# Mutating a minibinder against a Glomeromycetes zinc-binding domain-containing protein

The target is a zinc-binding domain-containing protein from Glomeromycetes.

Target sequence: MEDYNDIDTKALAYAQRREGRCLGKVSPNTYLWSCKKGHQWEAPYKNMKQNYRWCNICPNVPERTCRYIFEDLLHKKFPLRKPKFLEGLHLDGYNEELGLAFEYSSNQHYQIVPFFHPQGQMNLDAQIWRDWEKKALCYREGVILITIPYCVVDLETFIRSALYAFSYLPIST

Starting binder: GRREMGLTLALRKQLQILYDILLDYVVDNPDATPEDIDAFMNDPDVQAVLAALDDLIKTPEERAGVEEIVRRQREYFKFLVAQ

This is the structural model for those sequences.
């Protein structure tokens, strides 16, 4: 049987790292949570932590969840940054030591990139071109950019697997 | 330093491109199977990146590292579509 007080401590810490509050238990396994904006919901700690869940109402929660997962898995900070090499563009999370960044993206359409297709096939609108400019600048700088499509349901599995695929995480440890 | 994986910037660039091609395929083909991923490795765009990687490899250590990352990317996207 898990220590009741130990779980409460973990719930408080999780809420603090999500920049919100754990307002206490509402039943044996369920807590009342509050985000920074004051939206409240009831959920078990295990459901919140195991799936890296937080407020479903606030904007940018998926981006902040991605950052939390990267930082939890790699024990390094991934702050939002506008590095000089991006010439005014930003990265949702960037760690310079690791040469690793992530971007939470709603732009999931296939894009024609000239060096994939020397002849080119189709140019998309200006917003899609700006996304490829950011990616091209990361390529040039040797920064690995992990793009997380908005349609991903299990962010933790996606990110962990991508980190494995780039050898930022070991296979079996 | 950004010396992850022990690979040159040119090699890391191509490995990122491979990942992005595979990701775009999976996003555009939500019904893809693991077998479709294996078949997609024969796509001309993927083969062009693999050929570029082969041209950029200079040492046995680089070859081993590149081959492992390619294998991991292939397995990752097969796992992803199997969900």
């Amino acid at each position: 049987m898990e220590d009741y007080n130990d779980i409460d401590t973990k719930a408080l810490a999780y809420a603090q790292r999500r920049e919100g509050r754990c307002l206490g238990k509402v039943s044996p396994n369920t807590y009342l949570w509050s985000c920074k904006k004051g939206h409240q919901w009831e959920a078990p700690y295990k459901n919140m932590k195991q799936n890296y869940r937080w407020c479903n109402i606030c904007p940018n929660v998926p981006e902040r969840t991605c950052r939390y997962i990267f930082e939890d898995l790699l024990h390094k900070k991934f702050p939002l940054r506008k590095p000089k090499f991006l010439e005014g563009l930003h990265l949702d999370g960037y760690n310079e030591e690791l040469g690793l960044a992530f971007e939470y993206s709603s732009n999931q359409h296939y894009q024609i990139v000239p060096f994939f297709h020397p002849q080119g096939q189709m140019n998309l609108d200006a917003q899609i071109w700006r996304d490829w400019e950011k990616k091209a600048l990361c390529y040039r700088e040797g920064v690995i950019l992990i793009t997380i499509p908005y349609c991903v349901v299990d962010l933790e599995t996606f990110i962990r697997s991508a980190l494995y695929a780039f050898s930022y995480l070991p296979i079996s440890t | 330093g950004r010396r992850e994986m022990g690979l040159t910037l040119a090699l890391r660039k191509q490995l990122q491109i491979l990942y992005d091609i595979l990701l775009d395929y999976v996003v555009d083909n939500p019904d893809a199977t693991p077998e479709d991923i294996d078949a997609f490795m024969n796509d001309p765009d993927v083969q062009a990146v693999l050929a570029a990687l082969d041209d950029l490899i200079k040492t046995p250590e680089e070859r081993a590292g590149v081959e492992e990352i390619v294998r991991r990317q292939r397995e990752y996207f097969k796992f992803l579509v199997a969900q």

All structures and binding outcomes here are computed predictions, not measurements.

## Q16N

Which is predicted to bind the target more tightly, the Q16N variant or the starting binder?

Result: The variant, by a wide margin. In the binder's first helix, Q16 rests against target Y139, I144 and L145 and hydrogen-bonds to the L145 backbone. The shorter asparagine keeps Y139 and I144 but bonds to the target's V143 backbone instead. Binder R12 also gains a bond to the backbone of target G99, and binder V27 meets target Y110. The shorter amide may let the whole helix seat better. This variant becomes the baseline.

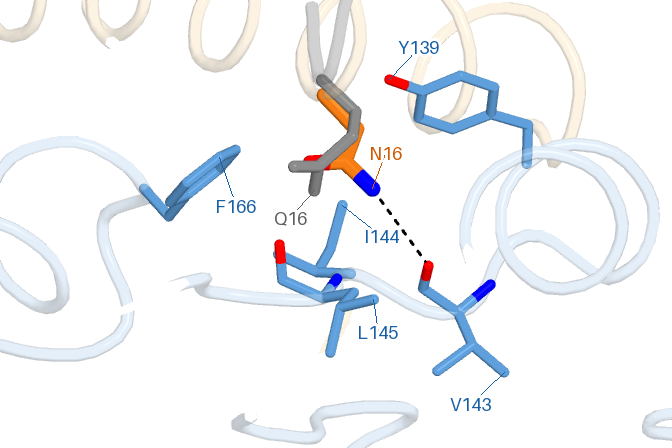
Q16N near target Y139, V143, I144 and L145, with the old side chain gray, the new one orange and target residues blue. Only one of the repeated predictions is pictured each time, with dashes for its possible hydrogen bonds; some don't hold up in repeat predictions, and the text doesn't count them.

## Q73M

Should Q73M be expected to bind worse than the baseline?

Result: No, about the same. Binder Q73, in helix 4, only grazes target A165 and F166. Methionine lies against the F166 ring, a reasonable nonpolar pairing that brings no clear benefit. Q73 stays.

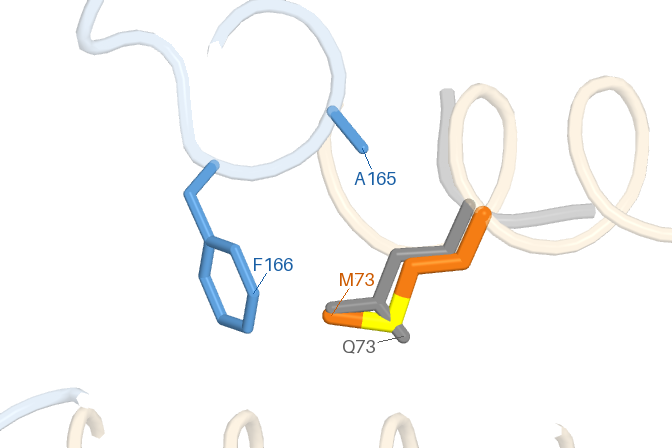
Q73M beside target A165 and F166.

## L9K

Does L9K weaken or strengthen the binder's predicted grip?

Result: It strengthens it. The helix 1 leucine hardly reaches target E141 and G142, whereas lysine lies against both and forms a salt bridge with E141. Placing a positive charge beside that acid probably explains the gain. L9K joins Q16N in the baseline.

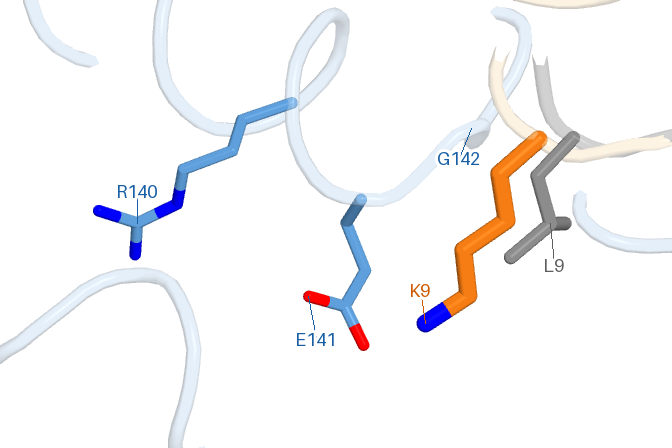
L9K beside target R140, E141 and G142.

## D20Y

Does D20Y hurt predicted binding?

Result: Yes, severely. Binder D20, in helix 1, forms a salt bridge with target K135 and a hydrogen bond with target Y139. The tyrosine variant cannot be placed reliably on the target, so its contacts are unknown. Losing the charge and adding a bulky ring may both contribute. D20 stays.

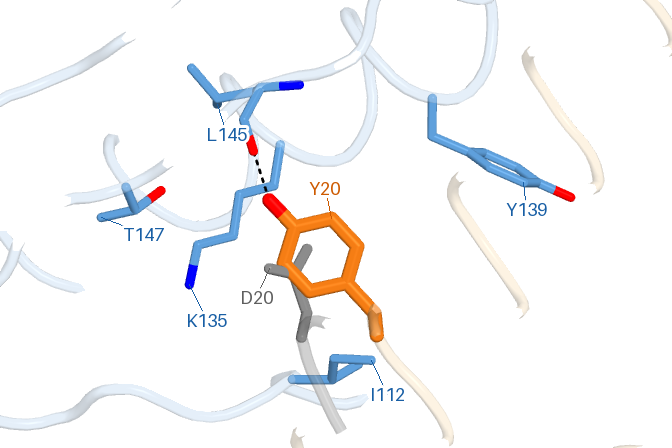
D20Y among target I112, K135, Y139 and L145.

## D20I

Between D20I and the baseline, which is expected to bind more tightly?

Result: The baseline, by far. Again the model finds no trustworthy arrangement of the complex. Isoleucine is smaller than tyrosine, but its branched hydrocarbon can replace neither of the aspartate's polar links to target K135 and Y139. The mutation is dropped.

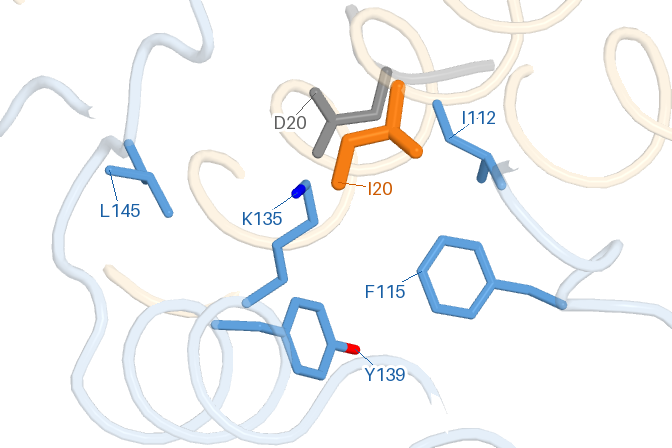
D20I among target I112, F115, K135 and Y139.

## D20A

Is D20A predicted to bind worse than the baseline?

Result: Yes, worse, though less drastically than D20Y or D20I. Alanine loses the salt bridge and hydrogen bond and merely brushes target Y139. Binder Y19 also loses target A162, and binder L23 loses target F158. Together, these substitutions suggest that removing the carboxylate is costly and that bulk in its place adds to the cost. The baseline keeps D20.

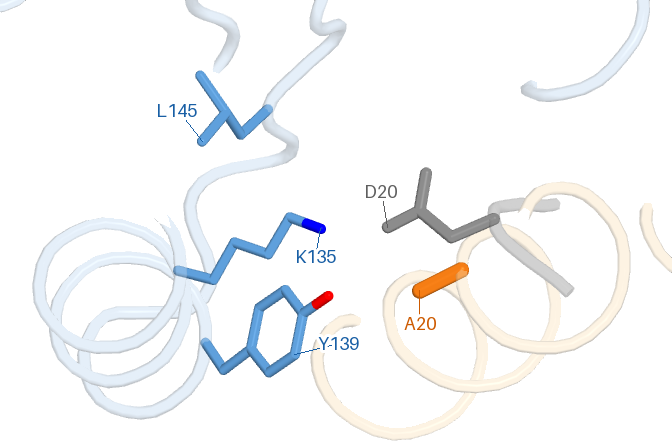
D20A beside target K135, Y139 and L145.

## R3F

Does R3F loosen or tighten the modelled hold on the target?

Result: Neither; it is essentially unchanged. Binder R3 sits in a loop with no consistent target contact, and phenylalanine only skims target L98. The ring probably buries too little surface to matter, and it is not kept.

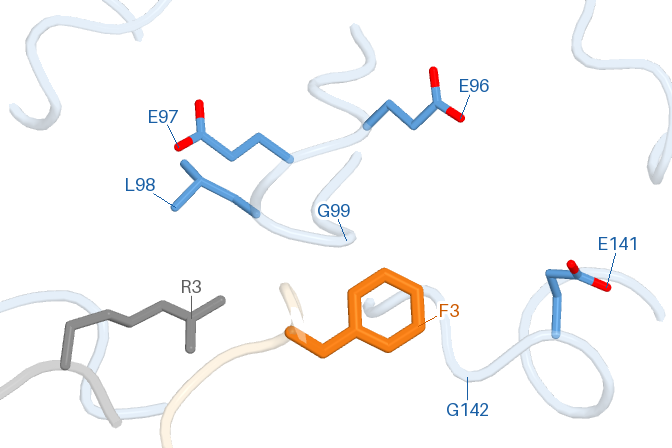
R3F near target E97, L98 and G99, with the old binder overlaid on the new pose.

## L15Y

Does L15Y harm computed binding?

Result: No, it is about the same. In helix 1, tyrosine rests on target F166, which leucine scarcely reaches. However, binder I69 loses its contacts with target F166 and S167, so the gain and loss may cancel. L15 stays.

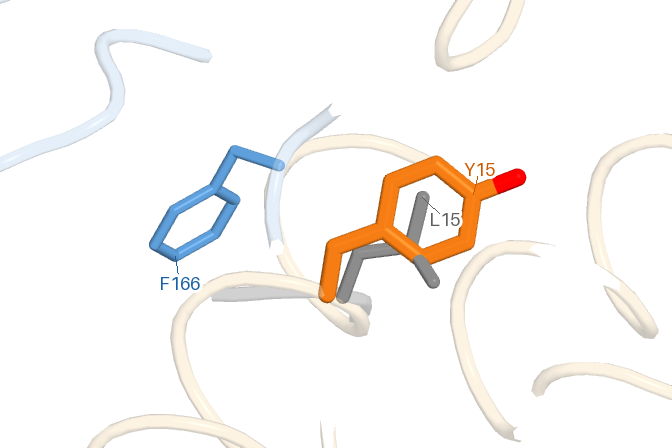
L15Y beside target F166.

## R12H

Which has the tighter predicted binding, R12H or the baseline?

Result: The baseline. From helix 1, binder R12 hydrogen-bonds to target Y168 and the backbones of target L98, G99 and G142, while lying against G142 and I144. Histidine retains only the I144 contact, presumably because it lacks arginine's reach and array of hydrogen-bond donors. Binder I69 also loses target S167, and new contacts from binder I17 and D45 to target F116 do not compensate. R12 stays.

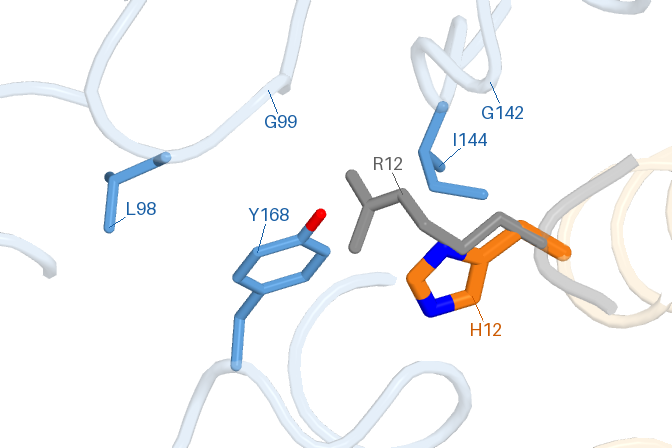
R12H among target L98, G99, G142, I144 and Y168.

## Y76A

Should we expect Y76A to bind worse than the baseline?

Result: No, it is predicted to bind better. Both residues touch target S161 from helix 4, so the contact changes lie elsewhere. Binder L80 now meets target F158 and S161, and binder Y19 meets target A165. Removing the large ring may let these side chains settle closer. Binder R12 loses its bond to target L98 and binder I69 loses target S167, but the trade appears favorable. Y76A joins Q16N and L9K in the baseline.

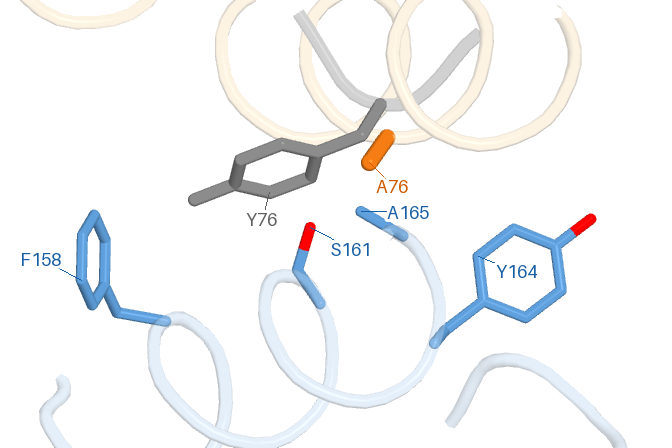
Y76A near target F158, S161, Y164 and A165.

## N16H

Does N16H weaken or strengthen the computed grip?

Result: Neither. In the current baseline, binder N16 touches target Y139 and I144, without its earlier backbone bond. Histidine keeps both contacts, adds target L145, and bonds to the V143 and L145 backbones. Binder D24 gains a bond to the backbone of target V113, while binder R12 loses its links to target G99 and I144. Those losses may offset the gains. N16 stays.

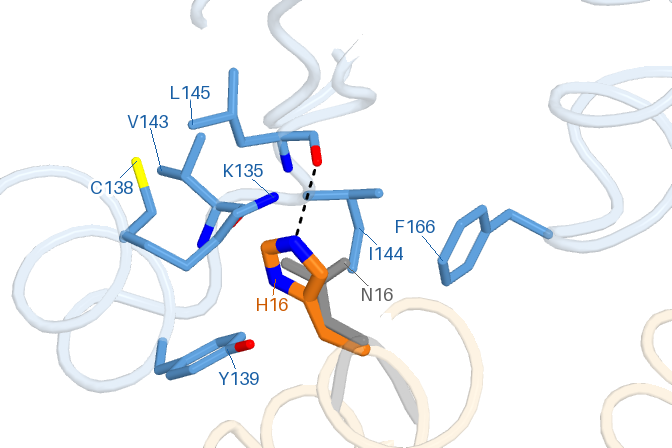
N16H among target Y139, V143, I144 and L145.

## L15Y with Y76A in place

Does L15Y hurt predicted binding now that the baseline carries Y76A?

Result: No, it is again essentially unchanged. Tyrosine once more makes fuller contact with target F166 than leucine does. Binder R12 regains its bond to the backbone of target L98, and binder R72 reaches target S167. The contacts do not explain why these additions bring no benefit, and they cast doubt on the earlier idea of a cancelling loss. The baseline stands.

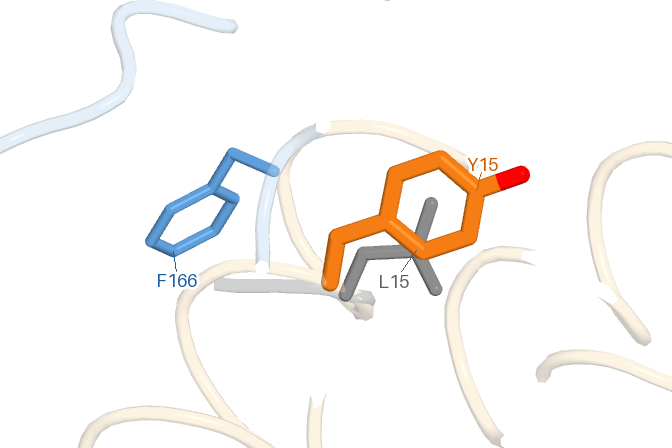
L15Y next to target F166.

## N16W

Compare N16W with the baseline: which is modelled to bind more tightly?

Result: The baseline, by a large margin. Where asparagine touches target Y139 and I144, tryptophan spreads across target K135, Y139, L145 and F166 and bonds to the L145 backbone. But the binder shifts: although its L80 reaches target T157, its K9 leaves target E141 and G142, and its R12 loses the bond to target G99. Since histidine is tolerated, the larger double ring probably exceeds the available room. N16W is discarded.

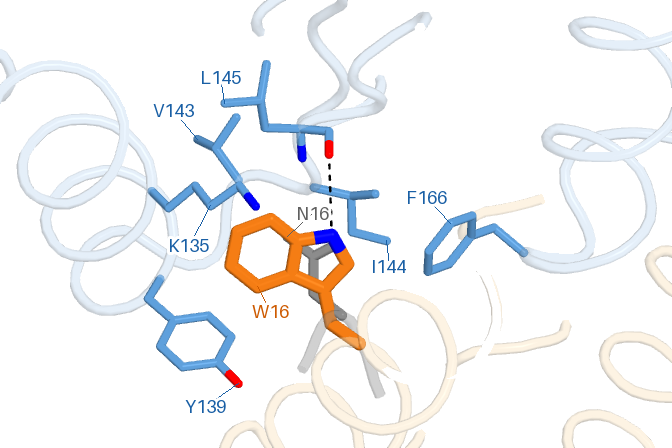
N16W among target K135, Y139, I144, L145 and F166.

## R2L

Is R2L expected to bind less well than the baseline?

Result: No, about equally well. Binder loop residue R2 has no stable partner, while leucine finds the nonpolar target residues I144 and F166. Binder G1, R3 and N16 gain bonds to the backbones of target S167, E96 and V143, respectively. Meanwhile binder K9 loses target G142, and binder R12 loses target G99 and I144. The loop seems to attach at the expense of helix 1, and R2L is not kept.

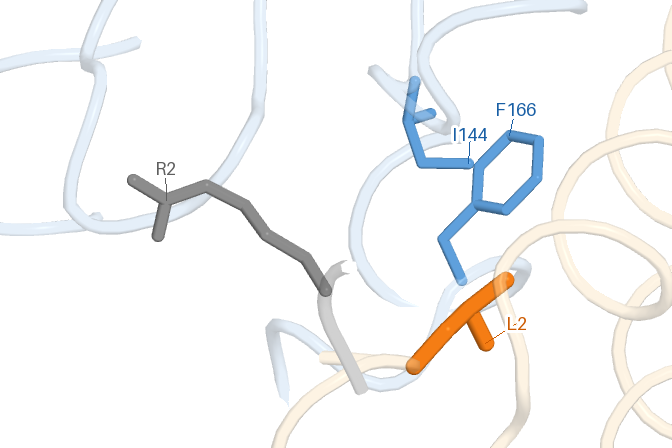
R2L near target I144 and F166, with the old binder overlaid on the new pose.

## D45R

Does D45R make the predicted grip weaker or stronger?

Result: Neither. In helix 3, binder D45 only grazes target F116, and the longer arginine lies against that ring. Binder R12 and D24 gain bonds to the backbones of target L98 and V113, respectively. Why these contacts bring no advantage is unclear. D45 stays.

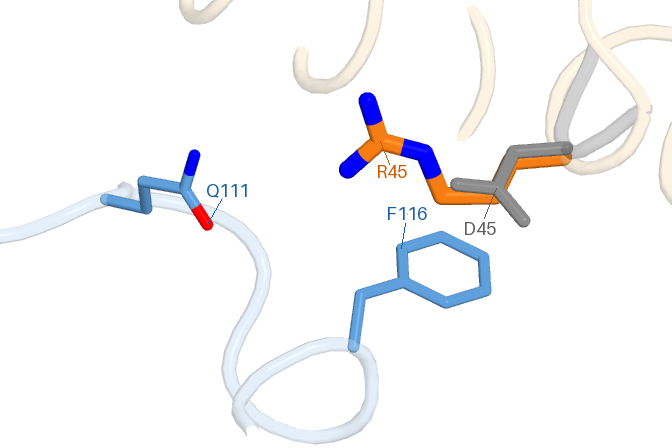
D45R beside target Q111 and F116.

## M5W

Does M5W hurt modelled binding?

Result: No, it remains much the same. Binder M5, in a loop, makes no lasting contact, whereas tryptophan settles against target F166, S167 and Y168. The added packing may count for little on a flexible segment. M5W is not carried forward.

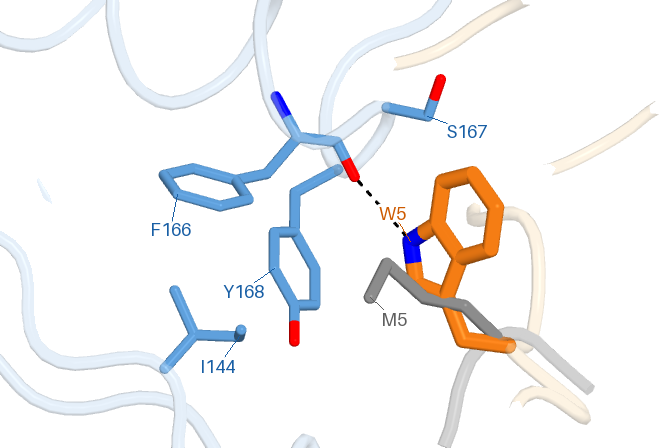
M5W near target I144, F166, S167 and Y168.

## The final design

The best design carries L9K, Q16N and Y76A. It is predicted to bind far better than the starting binder, with a confidently modelled interface.

Final sequence: GRREMGLTKALRKQLNILYDILLDYVVDNPDATPEDIDAFMNDPDVQAVLAALDDLIKTPEERAGVEEIVRRQREAFKFLVAQ

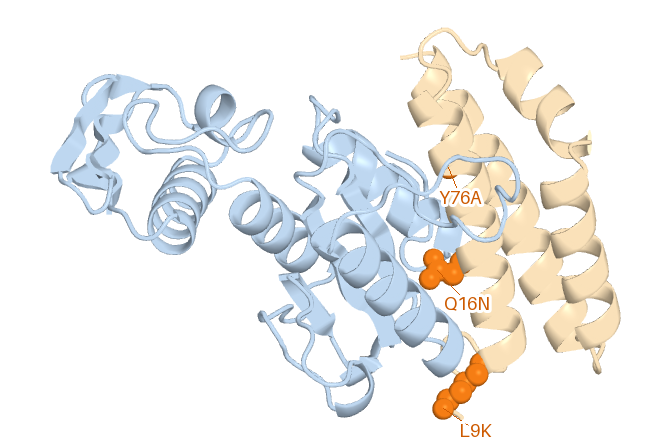
The final complex, with the target pale blue, the binder pale orange and side chains that differ from the start as orange spheres.

## What the predictions favor

The predictions favor specific polar partners along binder helix 1: lysine at 9 for target E141, arginine at 12 for target Y168 and the G99 and G142 backbones, and aspartate at 20 for target K135 and Y139. At binder position 16, asparagine or histidine suits the site beside target Y139 and I144.

Nonpolar packing completes the modelled interface. Binder Y19, L23, V27, I69, F79 and L80 cover target residues including Y110, P149, T157, F158 and F166, and binder R72 bonds to the target backbone, though no variant tests these positions. At binder position 76, small alanine is favored over tyrosine.

The predictions argue against uncharged replacements for binder D20, histidine at 12, and glutamine or tryptophan at 16. Extra contacts from binder positions 2, 3, 5, 15, 45 and 73 bring no clear predicted gain, so preserving the helix 1 pairings comes first.